Mutating a nanobody against Cas2

The target is the CRISPR-associated endoribonuclease Cas2 from Pseudomonadota.

Target sequence: MQADEVRFMWLMVFFDLPTRTKPQRRRANRFRQFLKKDGYIMLQFSVYARVCRGQDAVDKHVRRVRTSLPKEGSVRTLQVTDRQYGRMELMLGIAPKTEEIGSSQMVLL

Starting nanobody, numbered sequentially along the chain: QVQLQESGGGLVQAGGSLRLSCAVSGITISSLHLYWYRQAPGKQRELVAIILTNDRTAYADSAKGRFTISRDNTKNTVYLQMDNLKPEDTAVYYCNAHHNMIRYWGQGTQVTVSS

In silico complex, binder last:
């Protein structure tokens, strides 16, 4: 008979927040600061993750995100197991050359 | 450049203790969440212990009550005190931090617990 084991999970938070105006940038920065203070790490710009011990911690932190939502934009959450999180690959591409935009390059559009 | 270097591993008898250290250079640890992972032969790397910037900690069930993560911001070092060691604790132990979207790992330190 197997006893329940509390597992580490990761709560991922993805957001797309408007930053065109100074008030919008201030609100976006406030949300980022909330996430950092609440134990998240930044994986990419607008992608944050927090380790959570067990489902209860995940649920707690989802509620905290919900109560801290910015007025505008969107926020998505996804929980994954620590095993799934550990399989995450960082893939770096060669920076694409911007095609030269001149008379000949307009044909490519 | 940010570097992490683990030390303090070795061979120890079951029931014994070890204290692992992770010296961090290139960044001040007071602003970092810090992690200990381990990887036993033939197994996936697993998270063992966490210390957050506010000093809250969490442990894997296999480590709870026996392992203690701590840090000394003045020495820029994070520690893993391991007590009542068991043969199943045998693994390479890694410290880890995330900074500016990059995961930093140390080279690891071997812990071997003999029965």
């Amino acid at each position: 008979m197997q006893a329940d084991e509390v597992r580490f999970m990761w709560l991922m938070v993805f957001f797309d927040l408007p930053t065109r105006t100074k008030p919008q940038r201030r609100r976006a920065n406030r949300f980022r600061q909330f996430l950092k203070k609440d134990g998240y790490i930044m994986l990419q710009f607008s992608v944050y993750a927090r380790v959570c011990r067990g489902q209860d911690a995940v649920d707690k932190h989802v509620r905290r995100v919900r109560t801290s939502l910015p007025k505008e934009g969107s926020v998505r959450t996804l929980q994954v197991t620590d095993r799934q999180y550990g399989r995450m690959e960082l893939m770096l591409g060669i920076a694409p050359k911007t095609e030269e935009i001149g008379s000949s390059q307009m044909v490519l559009l | 450049q940010v570097q992490l270097q683990e030390s303090g591993g070795g061979l120890v008898q079951a029931g014994g203790s070890l204290r692992l250290s992770c010296a961090v250079s290139g960044i001040t640890i007071s602003s970092l969440h810090l992690y200990w992972y381990r990887q036993a032969p033939g197994k996936q790397r697993e998270l063992v212990a966490i210390i957050l910037t506010n000093d809250r900690t969490a442990y894997a069930d296999s480590a709870k009550g026996r392992f203690t993560i701590s840090r000394d911001n003045t020495k820029n070092t994070v520690y893993l005190q391991m007590d009542n060691l068991k043969p199943e604790d045998t693994a390479v132990y890694y410290c880890n931090a995330h900074h500016n979207m990059i995961r930093y790992w140390g080279q690891g330190t071997q812990v071997t617990v003999s029965s």

All structures and binding effects here are predicted, not measured, and may be mistaken.

Trial 1. What happens on mutating the binder's tyrosine 35 to lysine in CDR1? The starting design is our template, the best design so far, and it has no reliable docking position from which to read contacts.

Result: The mutant ranks worse and is dropped. It does not dock reliably either, so contacts cannot explain the difference.

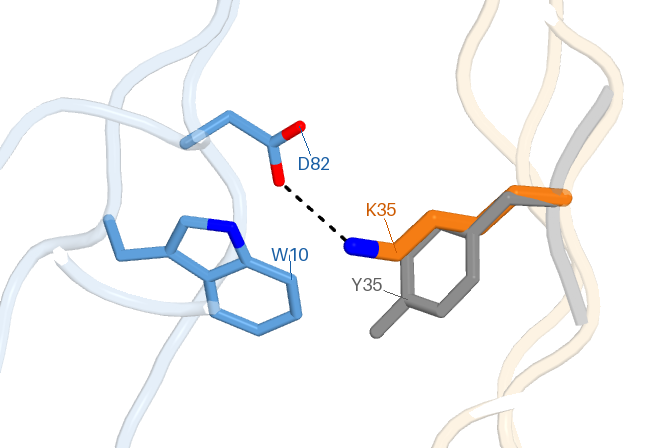
Tyrosine 35 to lysine near target Trp10 and Asp82, with the old binder laid onto the new pose (old side chain gray, new orange, target residues blue). Only one of the repeated predictions is pictured each time, with dashes for its possible hydrogen bonds; only those that persist from model to model count as bonds in the text.

Trial 2. How does the binder respond to two CDR2 mutations, isoleucine 50 to glycine and alanine 58 to glycine?

Result: The pair scores below the template. Placement remains uncertain, and the glycines may make this stretch too flexible.

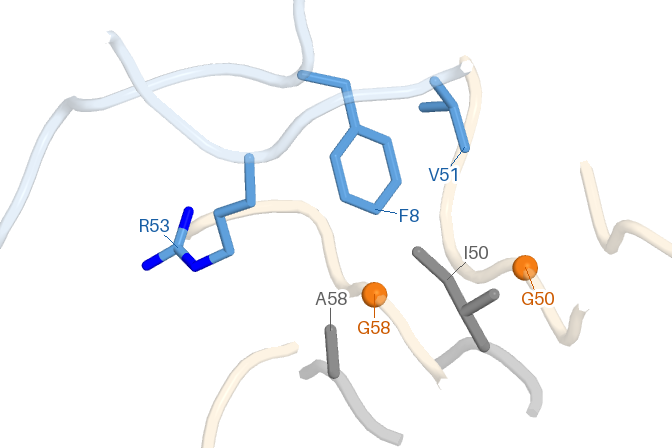
Isoleucine 50 to glycine and alanine 58 to glycine, with target Phe8, Val51 and Arg53.

Trial 3. What about the binder's alanine 58 to proline, alone?

Result: The mutation is predicted to be neutral, and the template stays. Proline restricts the backbone, but no clear binding mode emerges.

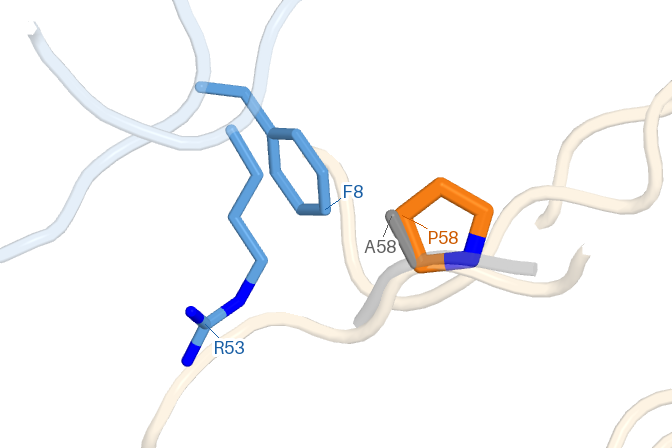
Alanine 58 to proline, with target Phe8 and Arg53.

Trial 4. What does the binder's leucine 52 to phenylalanine do in CDR2?

Result: It ranks better and becomes the template. The binder now docks convincingly, with Phe52 against target Gly39, Arg50 and Val51. A broad, flat ring probably covers the surface beside that glycine better than leucine does.

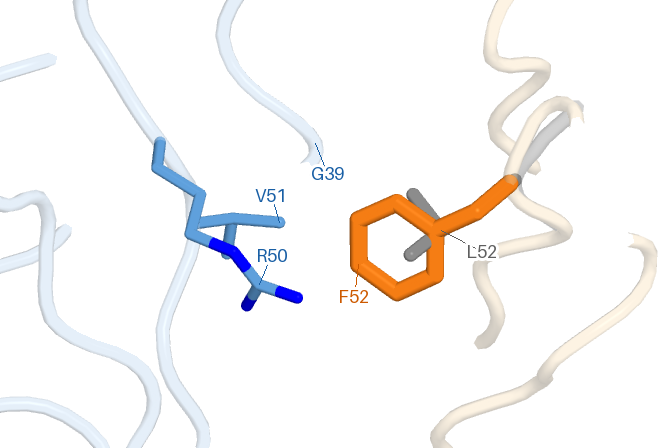
Leucine 52 to phenylalanine, with target Gly39, Arg50 and Val51.

Trial 5. What if the binder takes histidine 33 to tryptophan, phenylalanine 52 to tyrosine and histidine 98 to phenylalanine together? In CDR1, His33 hydrogen-bonds to the target backbone at Gly39 and Tyr40. Phe52 covers its patch around target Val51, and His98 in CDR3 rests on target Ile41.

Result: Predicted affinity is far lower, and the defined pose disappears. Tryptophan may be too bulky for the site of His33, though any of the three could be responsible.

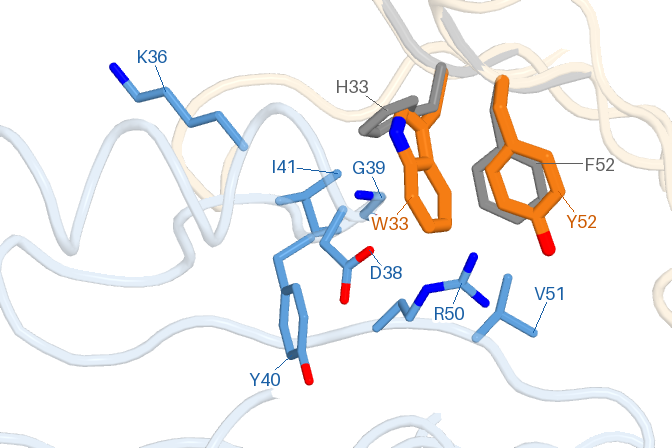
Histidine 33 to tryptophan and phenylalanine 52 to tyrosine, laid onto the earlier pose, with target residues including Gly39, Tyr40 and Val51.

Trial 6. How does tyrosine 59 to tryptophan fare in CDR2? The binder's Tyr59 hydrogen-bonds through its backbone to target Arg53.

Result: It ranks about level with the template and is not kept. The bond survives, as expected for one that does not use the side chain. Binder Ala58 gains contact with target Arg53, while binder Lys64 moves away from that like charge and binder Gln44 leaves target Arg83.

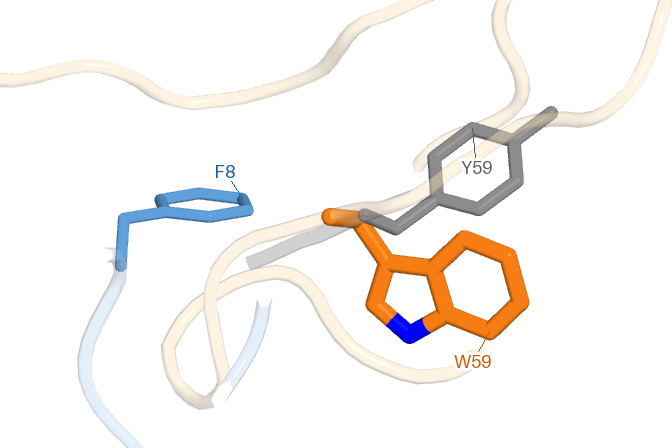
Tyrosine 59 to tryptophan, with target Phe8.

Trial 7. What follows from the binder's histidine 33 to leucine and histidine 98 to phenylalanine? The first histidine bonds to the target backbone at Gly39 and Tyr40, and the second touches target Ile41.

Result: The calculation strongly disfavors the pair, and docking becomes uncertain. Leucine's side chain cannot form hydrogen bonds, a plausible cause, although Phe98 may contribute.

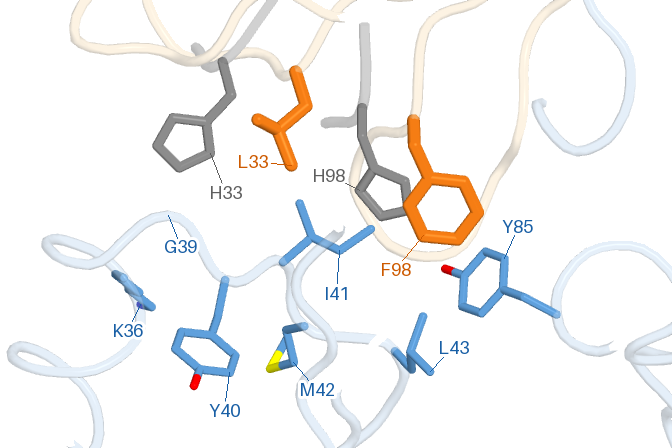
Histidine 33 to leucine and histidine 98 to phenylalanine, with target residues including Gly39, Tyr40 and Ile41.

Trial 8. What is the effect of the binder's phenylalanine 52 to serine? The ring lies against target Gly39, Arg50 and Val51.

Result: The mutant ranks worse and has no dependable pose. Small, polar serine probably leaves that patch uncovered.

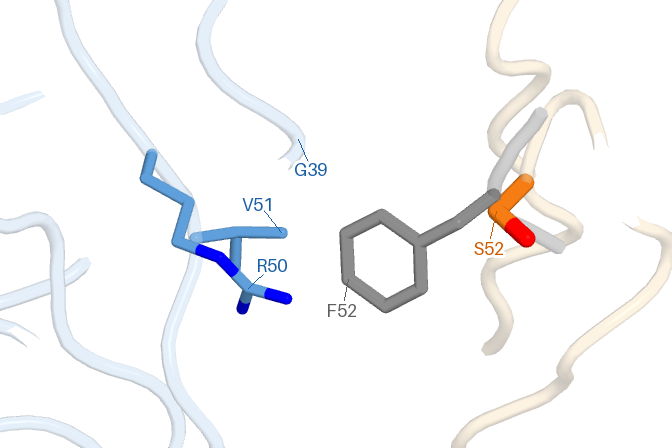
Phenylalanine 52 to serine, with target Gly39, Arg50 and Val51.

Trial 9. How do the binder's tyrosine 35 to proline and tyrosine 59 to phenylalanine fare together? Tyr35 leans on target Trp10, and the backbone of Tyr59 bonds to target Arg53.

Result: They score below the template. Phe59 keeps the bond, but Pro35 makes no lasting contact. The binder shifts, gaining contacts at target Phe8 and Arg53 and losing others at Gly39 and Leu43. The missing ring against Trp10 is a likely cost, and proline may also distort the binder's strand.

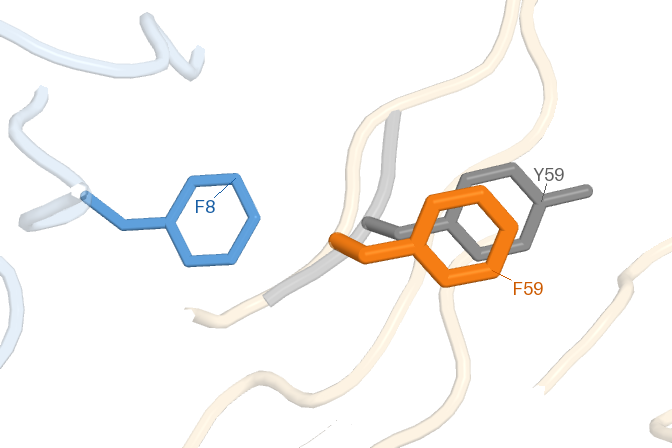
Tyrosine 59 to phenylalanine, with target Phe8.

Trial 10. What about asparagine 100 to aspartate and arginine 103 to asparagine in the binder's CDR3? Neither old residue touches the target consistently.

Result: Predicted affinity is higher, and both mutations enter the template. The pose shifts, Asp100 grazes target Met42, and binder Ala58 meets target Arg53, while Asn103 has no firm partner. These contacts explain little, but a more negative binder may suit a site rich in arginine and lysine.

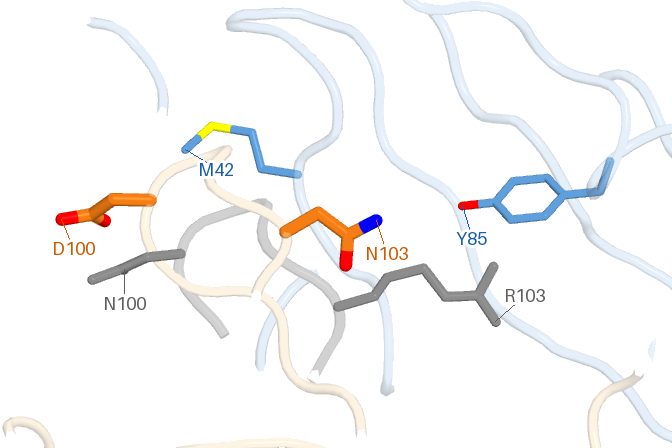
Asparagine 100 to aspartate and arginine 103 to asparagine, with target Met42 and Tyr85.

Trial 11. What happens with the binder's histidine 33 to asparagine and methionine 101 to glycine? His33 now bonds to the target backbone at Lys36 and touches Gly39. Met101, in CDR3, lies along target Met42, Leu43 and Gln44.

Result: The pair ranks far worse and cannot be placed reliably. Glycine removes a long hydrophobic side chain, and asparagine may not reach as histidine does, but their effects cannot be separated.

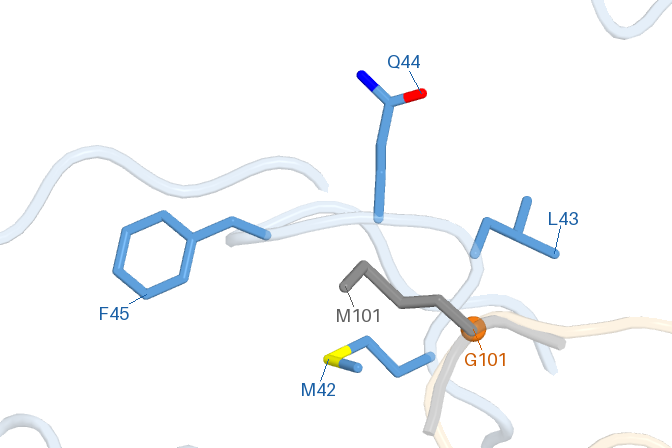
Methionine 101 to glycine, with target Met42, Leu43, Gln44 and Phe45.

Trial 12. What if two binder positions revert, phenylalanine 52 to leucine and asparagine 103 to arginine? Phe52 covers target Gly39, Arg50 and Val51, while Asn103 has no stable contact.

Result: This is predicted to be strongly deleterious. The binding mode dissolves, consistent with a need for the ring at 52, though the restored positive charge may also matter.

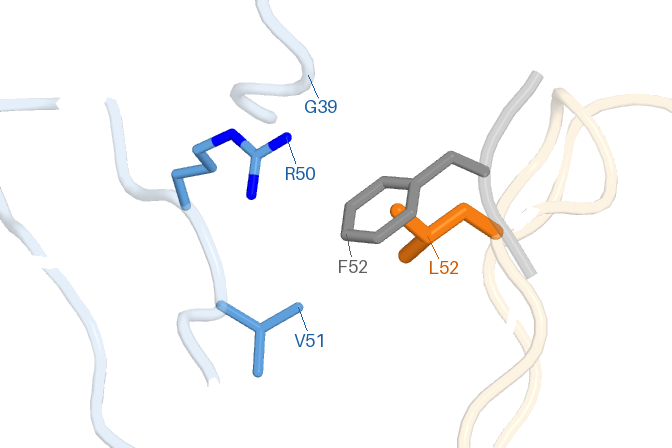
Phenylalanine 52 to leucine, with target Gly39, Arg50 and Val51.

Trial 13. How does the binder's alanine 58 to aspartate compare? Ala58 sits against target Phe8 and Arg53.

Result: The calculation favors it, and it joins the template. Asp58 stays against Arg53 but loses touch with Phe8. Opposite charges probably help, although no salt bridge is modelled between them.

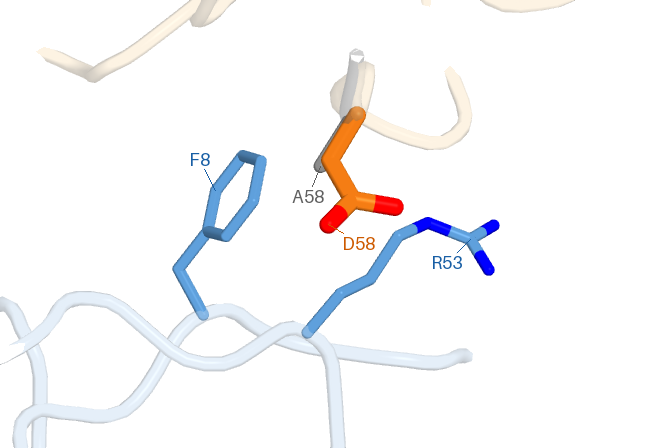
Alanine 58 to aspartate, with target Phe8 and Arg53.

Trial 14. What comes of the binder's histidine 33 to phenylalanine with methionine 101 to glycine? His33 bonds to the target backbone at Lys36 and Tyr40, and Met101 spans target Met42 through Phe45.

Result: The mutant scores far below the template and loses its defined pose. A nonpolar ring cannot replace histidine's hydrogen bonds, but losing methionine could also account for the fall.

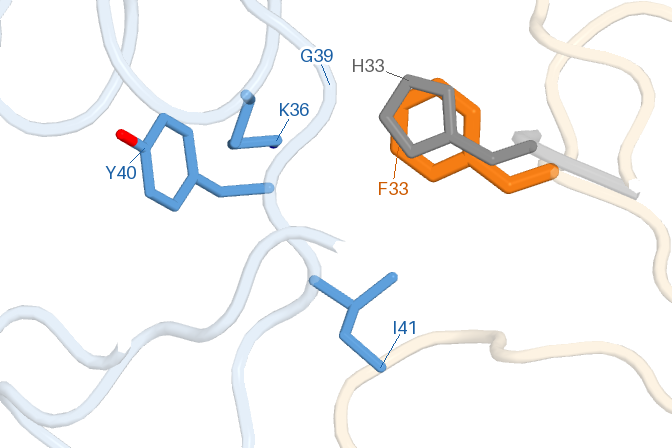
Histidine 33 to phenylalanine, with target Lys36, Gly39, Tyr40 and Ile41.

Trial 15. How does the binder respond to isoleucine 50 to valine, isoleucine 102 to valine and asparagine 103 to proline? Ile50 touches target Val51, Ile102 has no regular partner, and Asn103 only brushes target Ser104 and Met106.

Result: The trio is predicted to be beneficial and becomes the template. Val50 keeps the Val51 contact, while Val102 and Pro103 make no lasting ones. In the binder's framework, Gln44 gains packing and a hydrogen bond to the backbone of target Arg83, and Ala60 reaches target Phe8. Proline might steady CDR3, but no single mutation can take the credit.

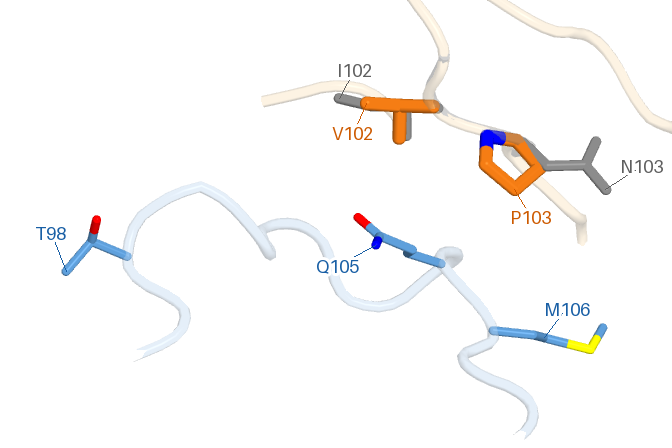
Isoleucine 102 to valine and asparagine 103 to proline, with target Thr98, Gln105 and Met106.

Trial 16. What does the binder's histidine 98 to isoleucine do? His98 rests on target Ile41.

Result: It ranks worse and is dropped. Ile98 still touches Ile41, but the binder shifts and its Tyr35 loses that residue. Binder His33 trades its bond to target Lys36 for one to Gly39, and binder Leu47 gains a backbone bond to target Asp82. Histidine may help position its neighbors.

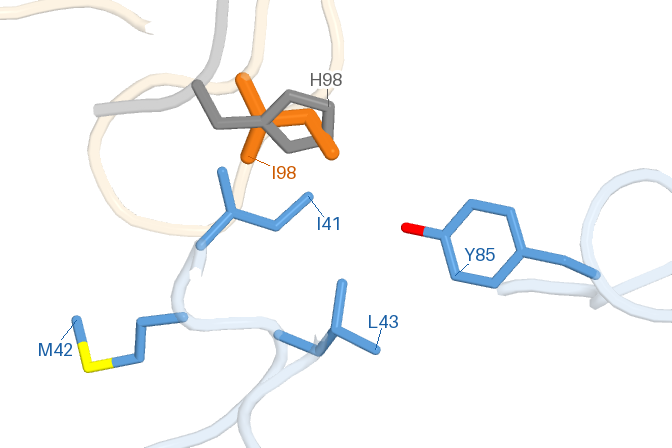
Histidine 98 to isoleucine, with target Ile41, Met42, Leu43 and Tyr85.

The best design comes from trial 15 and ranks far better than the start, with a confidently predicted interface. It carries Val50, Phe52, Asp58, Asp100, Val102 and Pro103.

Final sequence: QVQLQESGGGLVQAGGSLRLSCAVSGITISSLHLYWYRQAPGKQRELVAVIFTNDRTDYADSAKGRFTISRDNTKNTVYLQMDNLKPEDTAVYYCNAHHDMVPYWGQGTQVTVSS

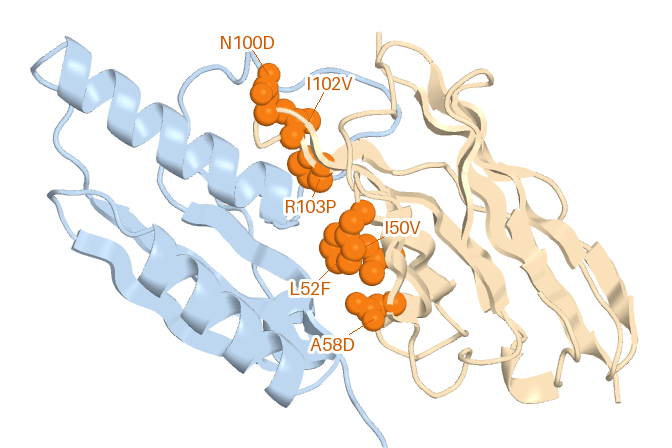
The final complex, with the target pale blue, the binder pale orange and side chains that differ from the start as orange spheres.

What does Cas2 want from a binder? The predictions most clearly favor phenylalanine at binder position 52, over target Gly39, Arg50 and Val51, along with aspartate at 58 beside target Arg53 and histidine at 98 on target Ile41. Single mutations support each of these.

Combined mutations suggest keeping the binder's His33 for hydrogen bonds to the target backbone, aromatic Tyr35 against target Trp10, and long, hydrophobic Met101 along target Met42 through Phe45. They also fit a branched hydrophobic residue at binder position 50 and a less positive CDR3. Position 59 bonds through its backbone and appears tolerant of other rings.

The predictions disfavor designs that replace the binder's His33, Tyr35, Phe52 or His98 with the residues tried here, or that cut its packing side chains down to glycine.